Target, a PilZ domain-containing protein from Bacillota: MTEYKQKRHDFRSDSSYLFLFRKLGEGQATEAHEWHRSSTLNLSAGGAAIFAGNEKLAPGDFIEFQLVIPGGPVFGIAQVVRILDSGGPSDAVGISLVSVAPRDRDRIARIVLADGLENRHGKHKKHRTE

Starting minibinder: SKEDRRLQALARALVRFIARMKGRVPEDEFVRSFIQQQAKHLTPEQLEKIIDFLEKNMAGDEDAQYAIRLLRRALELAKRRAAAQ

The two are predicted to dock like this:
């Protein structure tokens, strides 16, 4: 029965990936300025948990993002769906991916599967950027 | 309002997002994928507001015109799905 491995994989990858984002509706930045550097706490094909850092994010907010994974950055749009209580300052949020190119969604899914099979744990801001 | 400002910012981000995919993703694939992704995040009414904003404020922008065409196809499909119920 292989469903145990799929169940672990289907929820999230615990590997940390470089995650750049900017809150939409704040100053209307359109280019490289005002990108906030963060990382994923976990990642799935349809969502992630990320550190908000100094950004004030609330449920319903939209962000534009770059997720850096093997093969190059994934550009997209996400929506904050909840604030995560990590036992410290509320600096993590759950996001749902609003728009990601179909090929990039497949790329995320493959990375999540590969990380689940490797059973790796750790948070690395630039561990897999290149 | 804050909601309107959010939708207007999202509209501009969508133009950028769609422009990155132009020529790389078949338009039918984009439209179906967009509807699948958007059902959890935007109502048809919000999508209409986004399109109206782009038409009023970015009419001379080629990327915006391309985005408007795709978003209208997505809206049309969403309306047909609702009508079929």
């Amino acid at each position: 029965m292989t469903e145990y491995k799929q169940k672990r994989h289907d929820f999230r990858s615990d590997s940390s990936y470089l995650f750049l984002f900017r809150k939409l509706g704040e100053g209307q930045a359109t280019e490289a300025h005002e990108w906030h550097r963060s990382s994923t706490l976990n990642l799935s094909a349809g969502g992630a948990a990320i550190f908000a850092g100094n950004e004030k994010l609330a449920p319903g907010d939209f962000i534009e993002f770059q997720l850096v994974i093997p093969g190059g950055p994934v550009f997209g749009i996400a929506q904050v769906v909840r604030i995560l209580d990590s036992g410290g300052p509320s600096d993590a949020v759950g996001i749902s991916l609003v728009s990601v190119a179909p090929r990039d969604r497949d790329r995320i899914a493959r990375i999540v599967l590969a990380d689940g099979l490797e059973n790796r744990h750790g948070k690395h801001k630039k561990h897999r950027t290149e | 309002s804050k909601e309107d400002r959010r939708l207007q910012a999202l509209a501009r981000a969508l133009v950028r997002f769609i422009a990155r995919m132009k020529g790389r993703v078949p338009e039918d694939e984009f439209v179906r994928s967009f509807i699948q992704q958007q059902a959890k995040h935007l109502t048809p009414e919000q999508l209409e507001k986004i399109i109206d904003f782009l038409e009023k404020n970015m009419a001379g922008d080629e990327d915006a015109q391309y985005a408007i065409r795709l978003l209208r196809r997505a809206l049309e499909l969403a309306k047909r799905r609702a009508a079929a119920q």

All structures and binding effects here are computed predictions, not measurements.

## Variant 1

Problem: The starting binder is the first template. Is predicted binding better after its V25A swap, or not?

Solution: It is far worse. The binder's loop residue V25 rests on target P102, whereas alanine makes no steady contact and the binder docks differently. Alanine may be too short to anchor this loop.

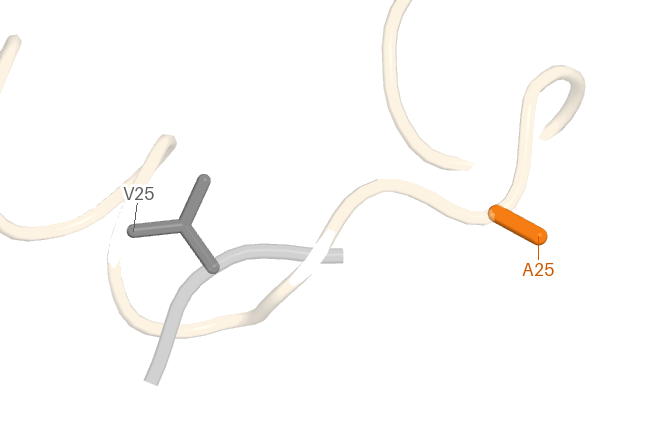
V25A, with the old binder overlaid on the new pose (old side chain gray, new orange; target residues, blue elsewhere, are too distant to draw). Here and below, any dashes link polar atoms that lie close in one sampled model; a bond that most other predictions lack is treated as absent in the text.

## Variant 2

Problem: How does binding shift, if at all, with R16A?

Solution: The prediction shifts downward. In helix 1, R16 forms a salt bridge with target E64 while lying near the target's positive R22. Alanine loses both interactions, suggesting that the attraction outweighs the repulsion.

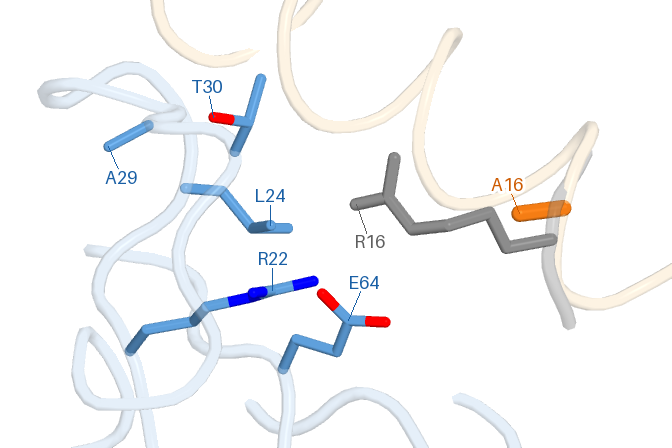
R16A beside target R22 and E64.

## Variant 3

Problem: How should Q37R rank against the template?

Solution: Below it in predicted binding. In helix 2, Q37 lies against target S99 and hydrogen-bonds to the backbone of target V100. Arginine gives up both contacts and brings a positive charge near target R105, which probably repels it.

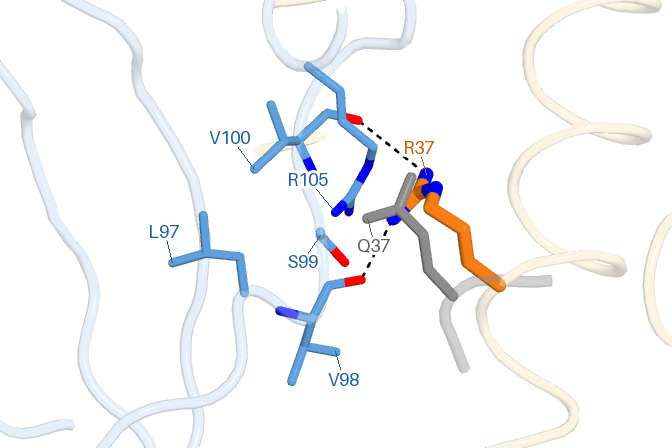
Q37R beside target S99, V100 and R105.

## Variant 4

Problem: Would you expect R6L to loosen the binder's hold?

Solution: Yes, the modelled hold loosens. R6, in helix 1, touches target G60 and pairs with target D61. Leucine reaches target F62 instead, but this nonpolar contact apparently cannot replace the salt bridge.

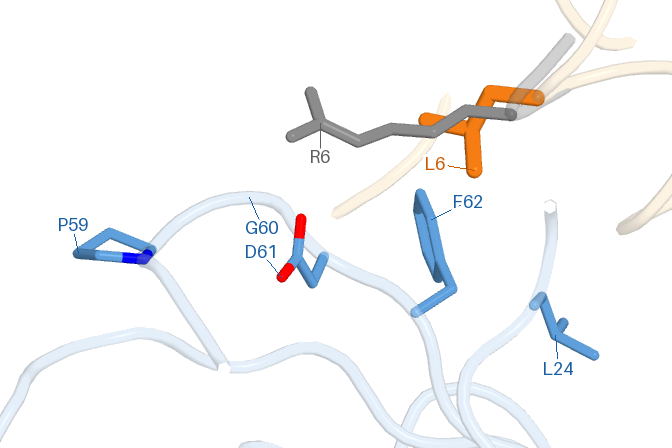
R6L beside target G60, D61 and F62.

## Variant 5

Problem: Are L10I, F17W, Q38R and L42D worth making together?

Solution: Probably not; predicted binding falls sharply. In the template, L10 meets target F62 and I77, F17 covers target G76, S99 and V100, and Q38 hydrogen-bonds to target V98 and S99. L42 has no steady partner. The variant cannot be placed reliably, so contacts cannot identify the harmful swap.

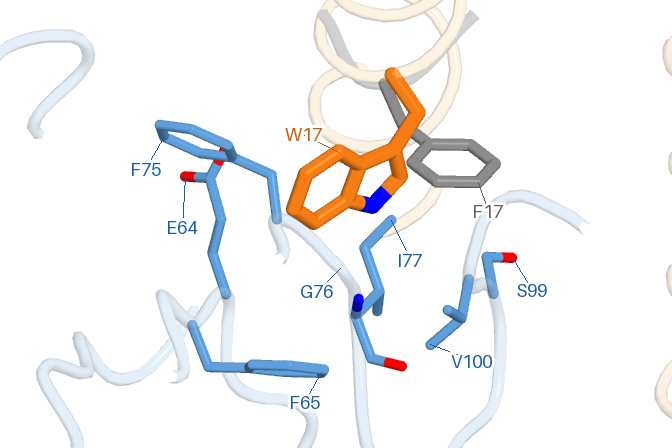
F17W, overlaid on the template's pose, beside target G76, S99 and V100.

## Variant 6

Problem: Is binding better after L14F, M21F, Q37I and H41F, or not?

Solution: It is predicted to be much worse, and the docking is uncertain. The template's L14 and M21 touch target I77 and A101 respectively, while Q37 and H41 hydrogen-bond to target V100 and S96. Nonpolar side chains cannot supply those bonds, which may contribute.

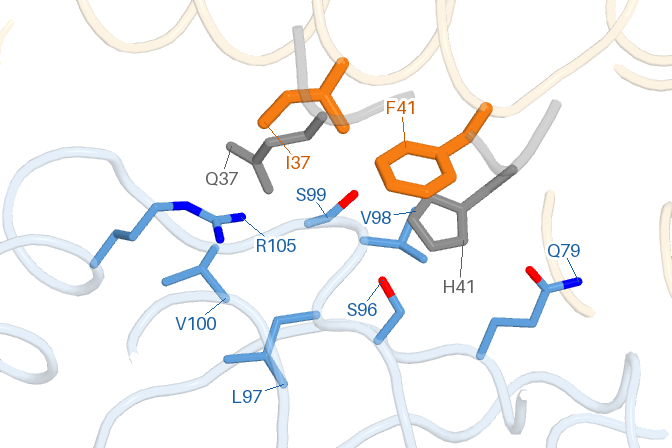
H41F and Q37I beside target S96, V98 and V100.

## Variant 7

Problem: How does binding shift, if at all, with L10H, R20I, S33D and K40A?

Solution: Predicted binding hardly shifts, so the template stays. H10 keeps target F62 but loses I77, I20 adds target E64 and I77 to its F75 contact, and D33 settles against target P102. Position 40 remains unengaged. The binder moves, losing the salt bridge to target D61 but reaching target E26, so gains and losses may cancel.

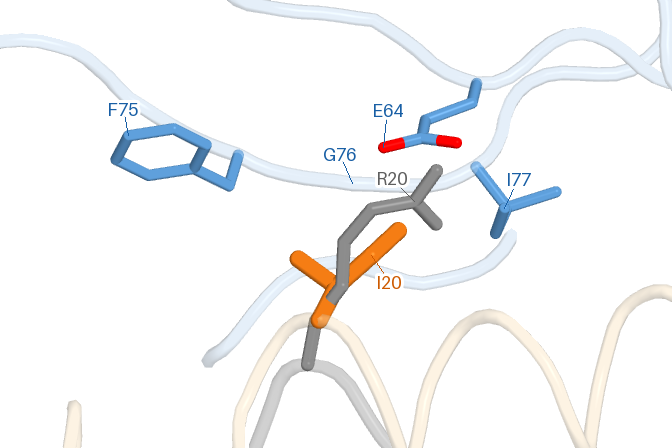
R20I beside target E64, F75 and I77, with the old binder overlaid on the new pose.

## Variant 8

Problem: How should the combination of A9S, L10F, L14R and L42V rank against the template?

Solution: Far below it in predicted binding, with no dependable docking. The template's A9, L10 and L14 cover the target's nonpolar L24, F62 and I77. A charged arginine may suit that patch poorly, but no swap is isolated here.

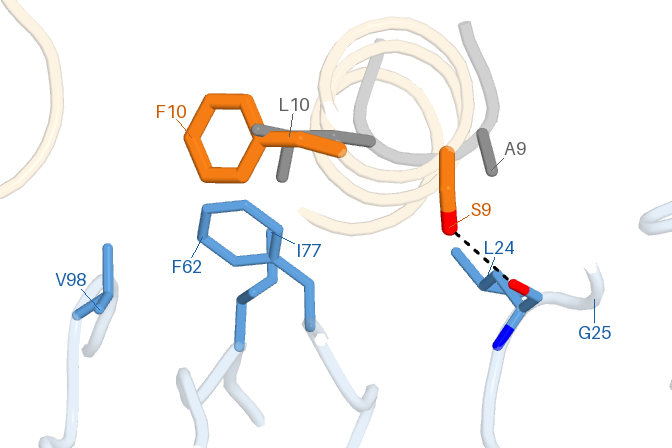
L10F and A9S beside target L24, F62 and I77.

## Variant 9

Problem: Would you expect R5M with L14W to loosen the hold?

Solution: Yes, it is predicted to loosen. Position 5 has no steady contact either way. W14 keeps target I77 and adds a hydrogen bond to target S99, while binder H41 loses its packing against target S96. Tryptophan's bulk may be costly, though R5M could also matter.

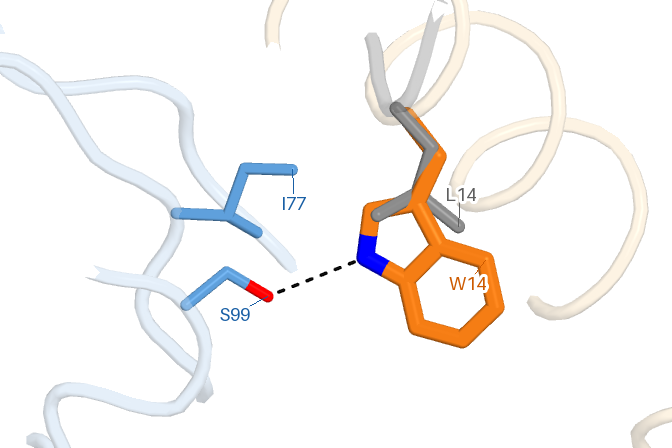
L14W beside target I77 and S99.

## Variant 10

Problem: Is L10F alone worth making?

Solution: Probably, yes. A gain in binding is predicted, and this becomes the template. Phenylalanine meets target F62 and I77 as leucine does, and its larger ring may fill that nonpolar patch better. Elsewhere, the binder gains contacts with target P102, R103 and R105 while losing hydrogen bonds to target S96 and V98. L10F by itself therefore does not explain variant 8.

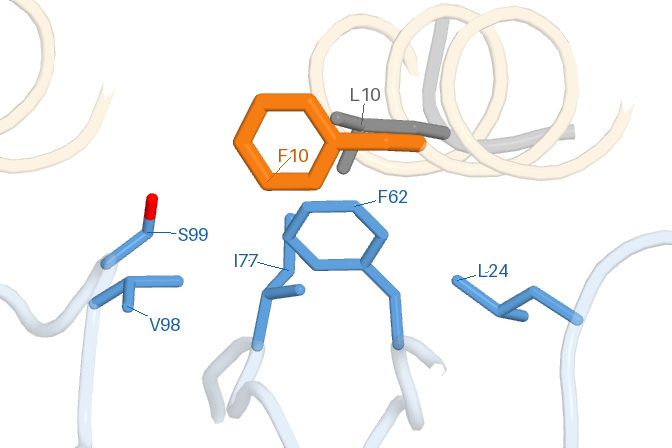
L10F beside target F62, I77 and V98.

## Variant 11

Problem: Is binding better after F10L, P26S, I35V and D63F, or not?

Solution: It is predicted to be worse. L10 still meets target F62 and I77, but undoing the favorable ring probably costs something. S26 also loses proline's contact with target R103. Positions 35 and 63 make no steady target contact.

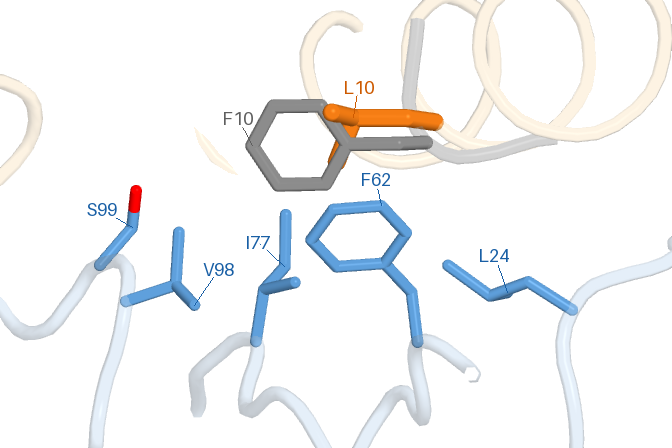
F10L beside target F62 and I77.

## Variant 12

Problem: How does binding shift, if at all, with L14N and L71F?

Solution: The prediction shifts upward, and both swaps join the template. N14 retains target I77 and hydrogen-bonds to target S99. W14 makes that bond too, so asparagine's smaller size may matter. F71, in helix 4, has no steady target contact but could act through the fold, so neither swap earns sole credit.

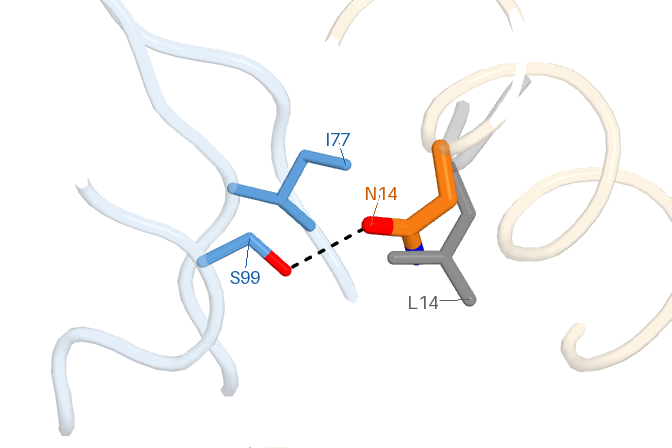
L14N beside target I77 and S99.

## Variant 13

Problem: How should R5V with R6W rank against the template?

Solution: Far below it in computed binding. In this template, R5 and R6 form salt bridges with target E26 and D61 respectively. V5 merely lies against target G25 and E26, and W6 turns toward target K23, L24 and G25. Losing both charge pairs plausibly explains the drop.

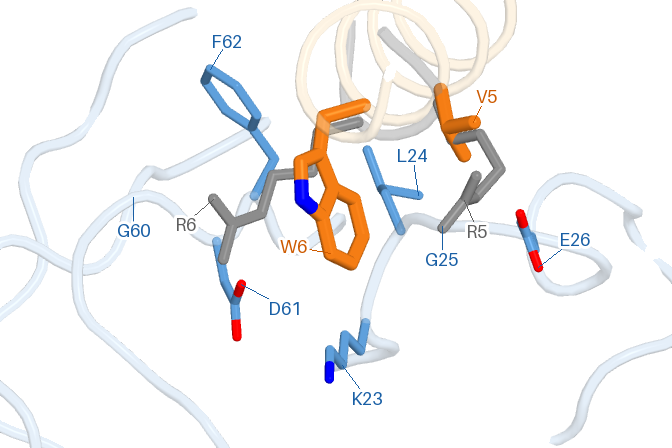
R6W and R5V beside target L24, E26 and D61.

## Variant 14

Problem: Would you expect F10Y, R16A, F17E and V25I to loosen the hold?

Solution: Yes, the modelled hold loosens greatly. Y10 keeps phenylalanine's partners, and I25 reaches target P102 and R103. However, A16 loses the salt bridge to target E64, and E17 abandons target G76, S99 and V100, only grazing F75. R16A is unfavorable alone, and replacing a well-packed ring with a charge probably adds to the damage.

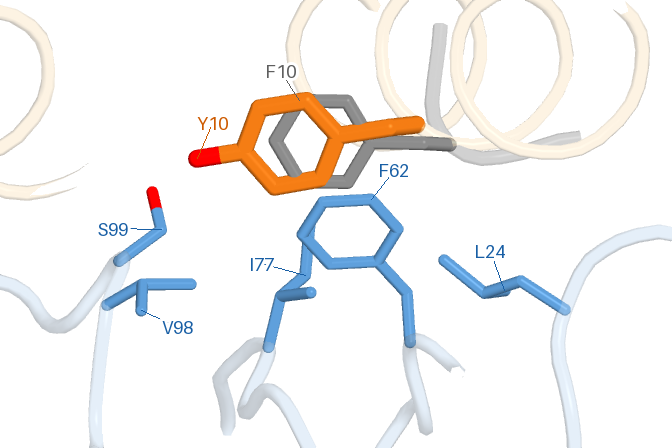
F10Y beside target F62, I77 and V98.

## Variant 15

Problem: Are R12H and H41W worth making?

Solution: Not for binding; little change is expected, and the template stays. Position 12 has no steady partner. W41 trades histidine's hydrogen bond to target S96 for one to target Q79 and spreads over target V81, S96 and V98. The broader contact brings no evident benefit.

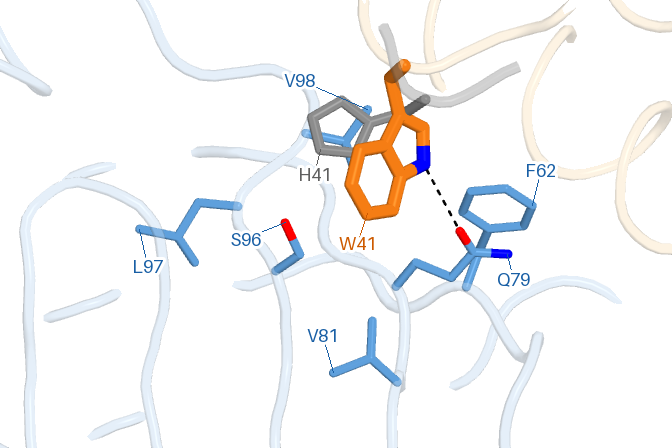
H41W beside target Q79, V81, S96 and V98.

## Variant 16

Problem: Is binding better after A9G, R24K, V25T and V31D, or not?

Solution: Better, by prediction, and all four swaps are kept. T25 rests on target P102, whereas the template's V25 only brushes target A101. G9 eases off target L24 and G25, and positions 24 and 31 remain unengaged. Binder R6 gains target P59 and F62, and binder Q37 hydrogen-bonds to target R105. The binder may seat better overall, but no single swap can be credited.

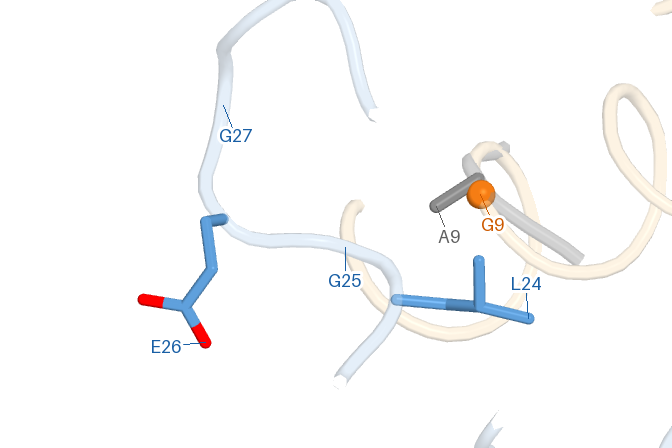
A9G beside target L24 and G25.

## What the target wants

Variant 16 is the best design, with far better predicted binding than the start and a confidently modelled interface. It carries A9G, L10F, L14N, R24K, V25T, V31D and L71F.

Final sequence: SKEDRRLQGFARANVRFIARMKGKTPEDEFDRSFIQQQAKHLTPEQLEKIIDFLEKNMAGDEDAQYAIRLFRRALELAKRRAAAQ

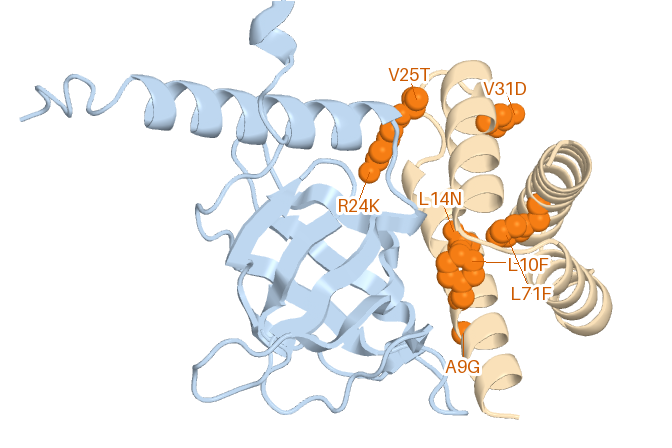
The final complex, with the target pale blue, the binder pale orange and changed side chains as orange spheres.

The predictions favor a nonpolar center on the binder: F10 against target F62, I77 and V98, and F17 over target G76, S99 and V100. Of the retained swaps, only L10F is shown to help alone. Around this center, they favor arginines at binder positions 6 and 16, paired with target D61 and E64.

Neutral polar side chains appear to suit the target's S96–V100 stretch, where binder N14, Q37, Q38 and H41 supply hydrogen bonds. Binder position 25 seems to need more than alanine, with threonine reaching target P102.

The predictions argue against removing those arginines or placing arginine at binder position 37, near target R105. Less certainly, they disfavor bulky or charged residues at position 14 and an acid at position 17.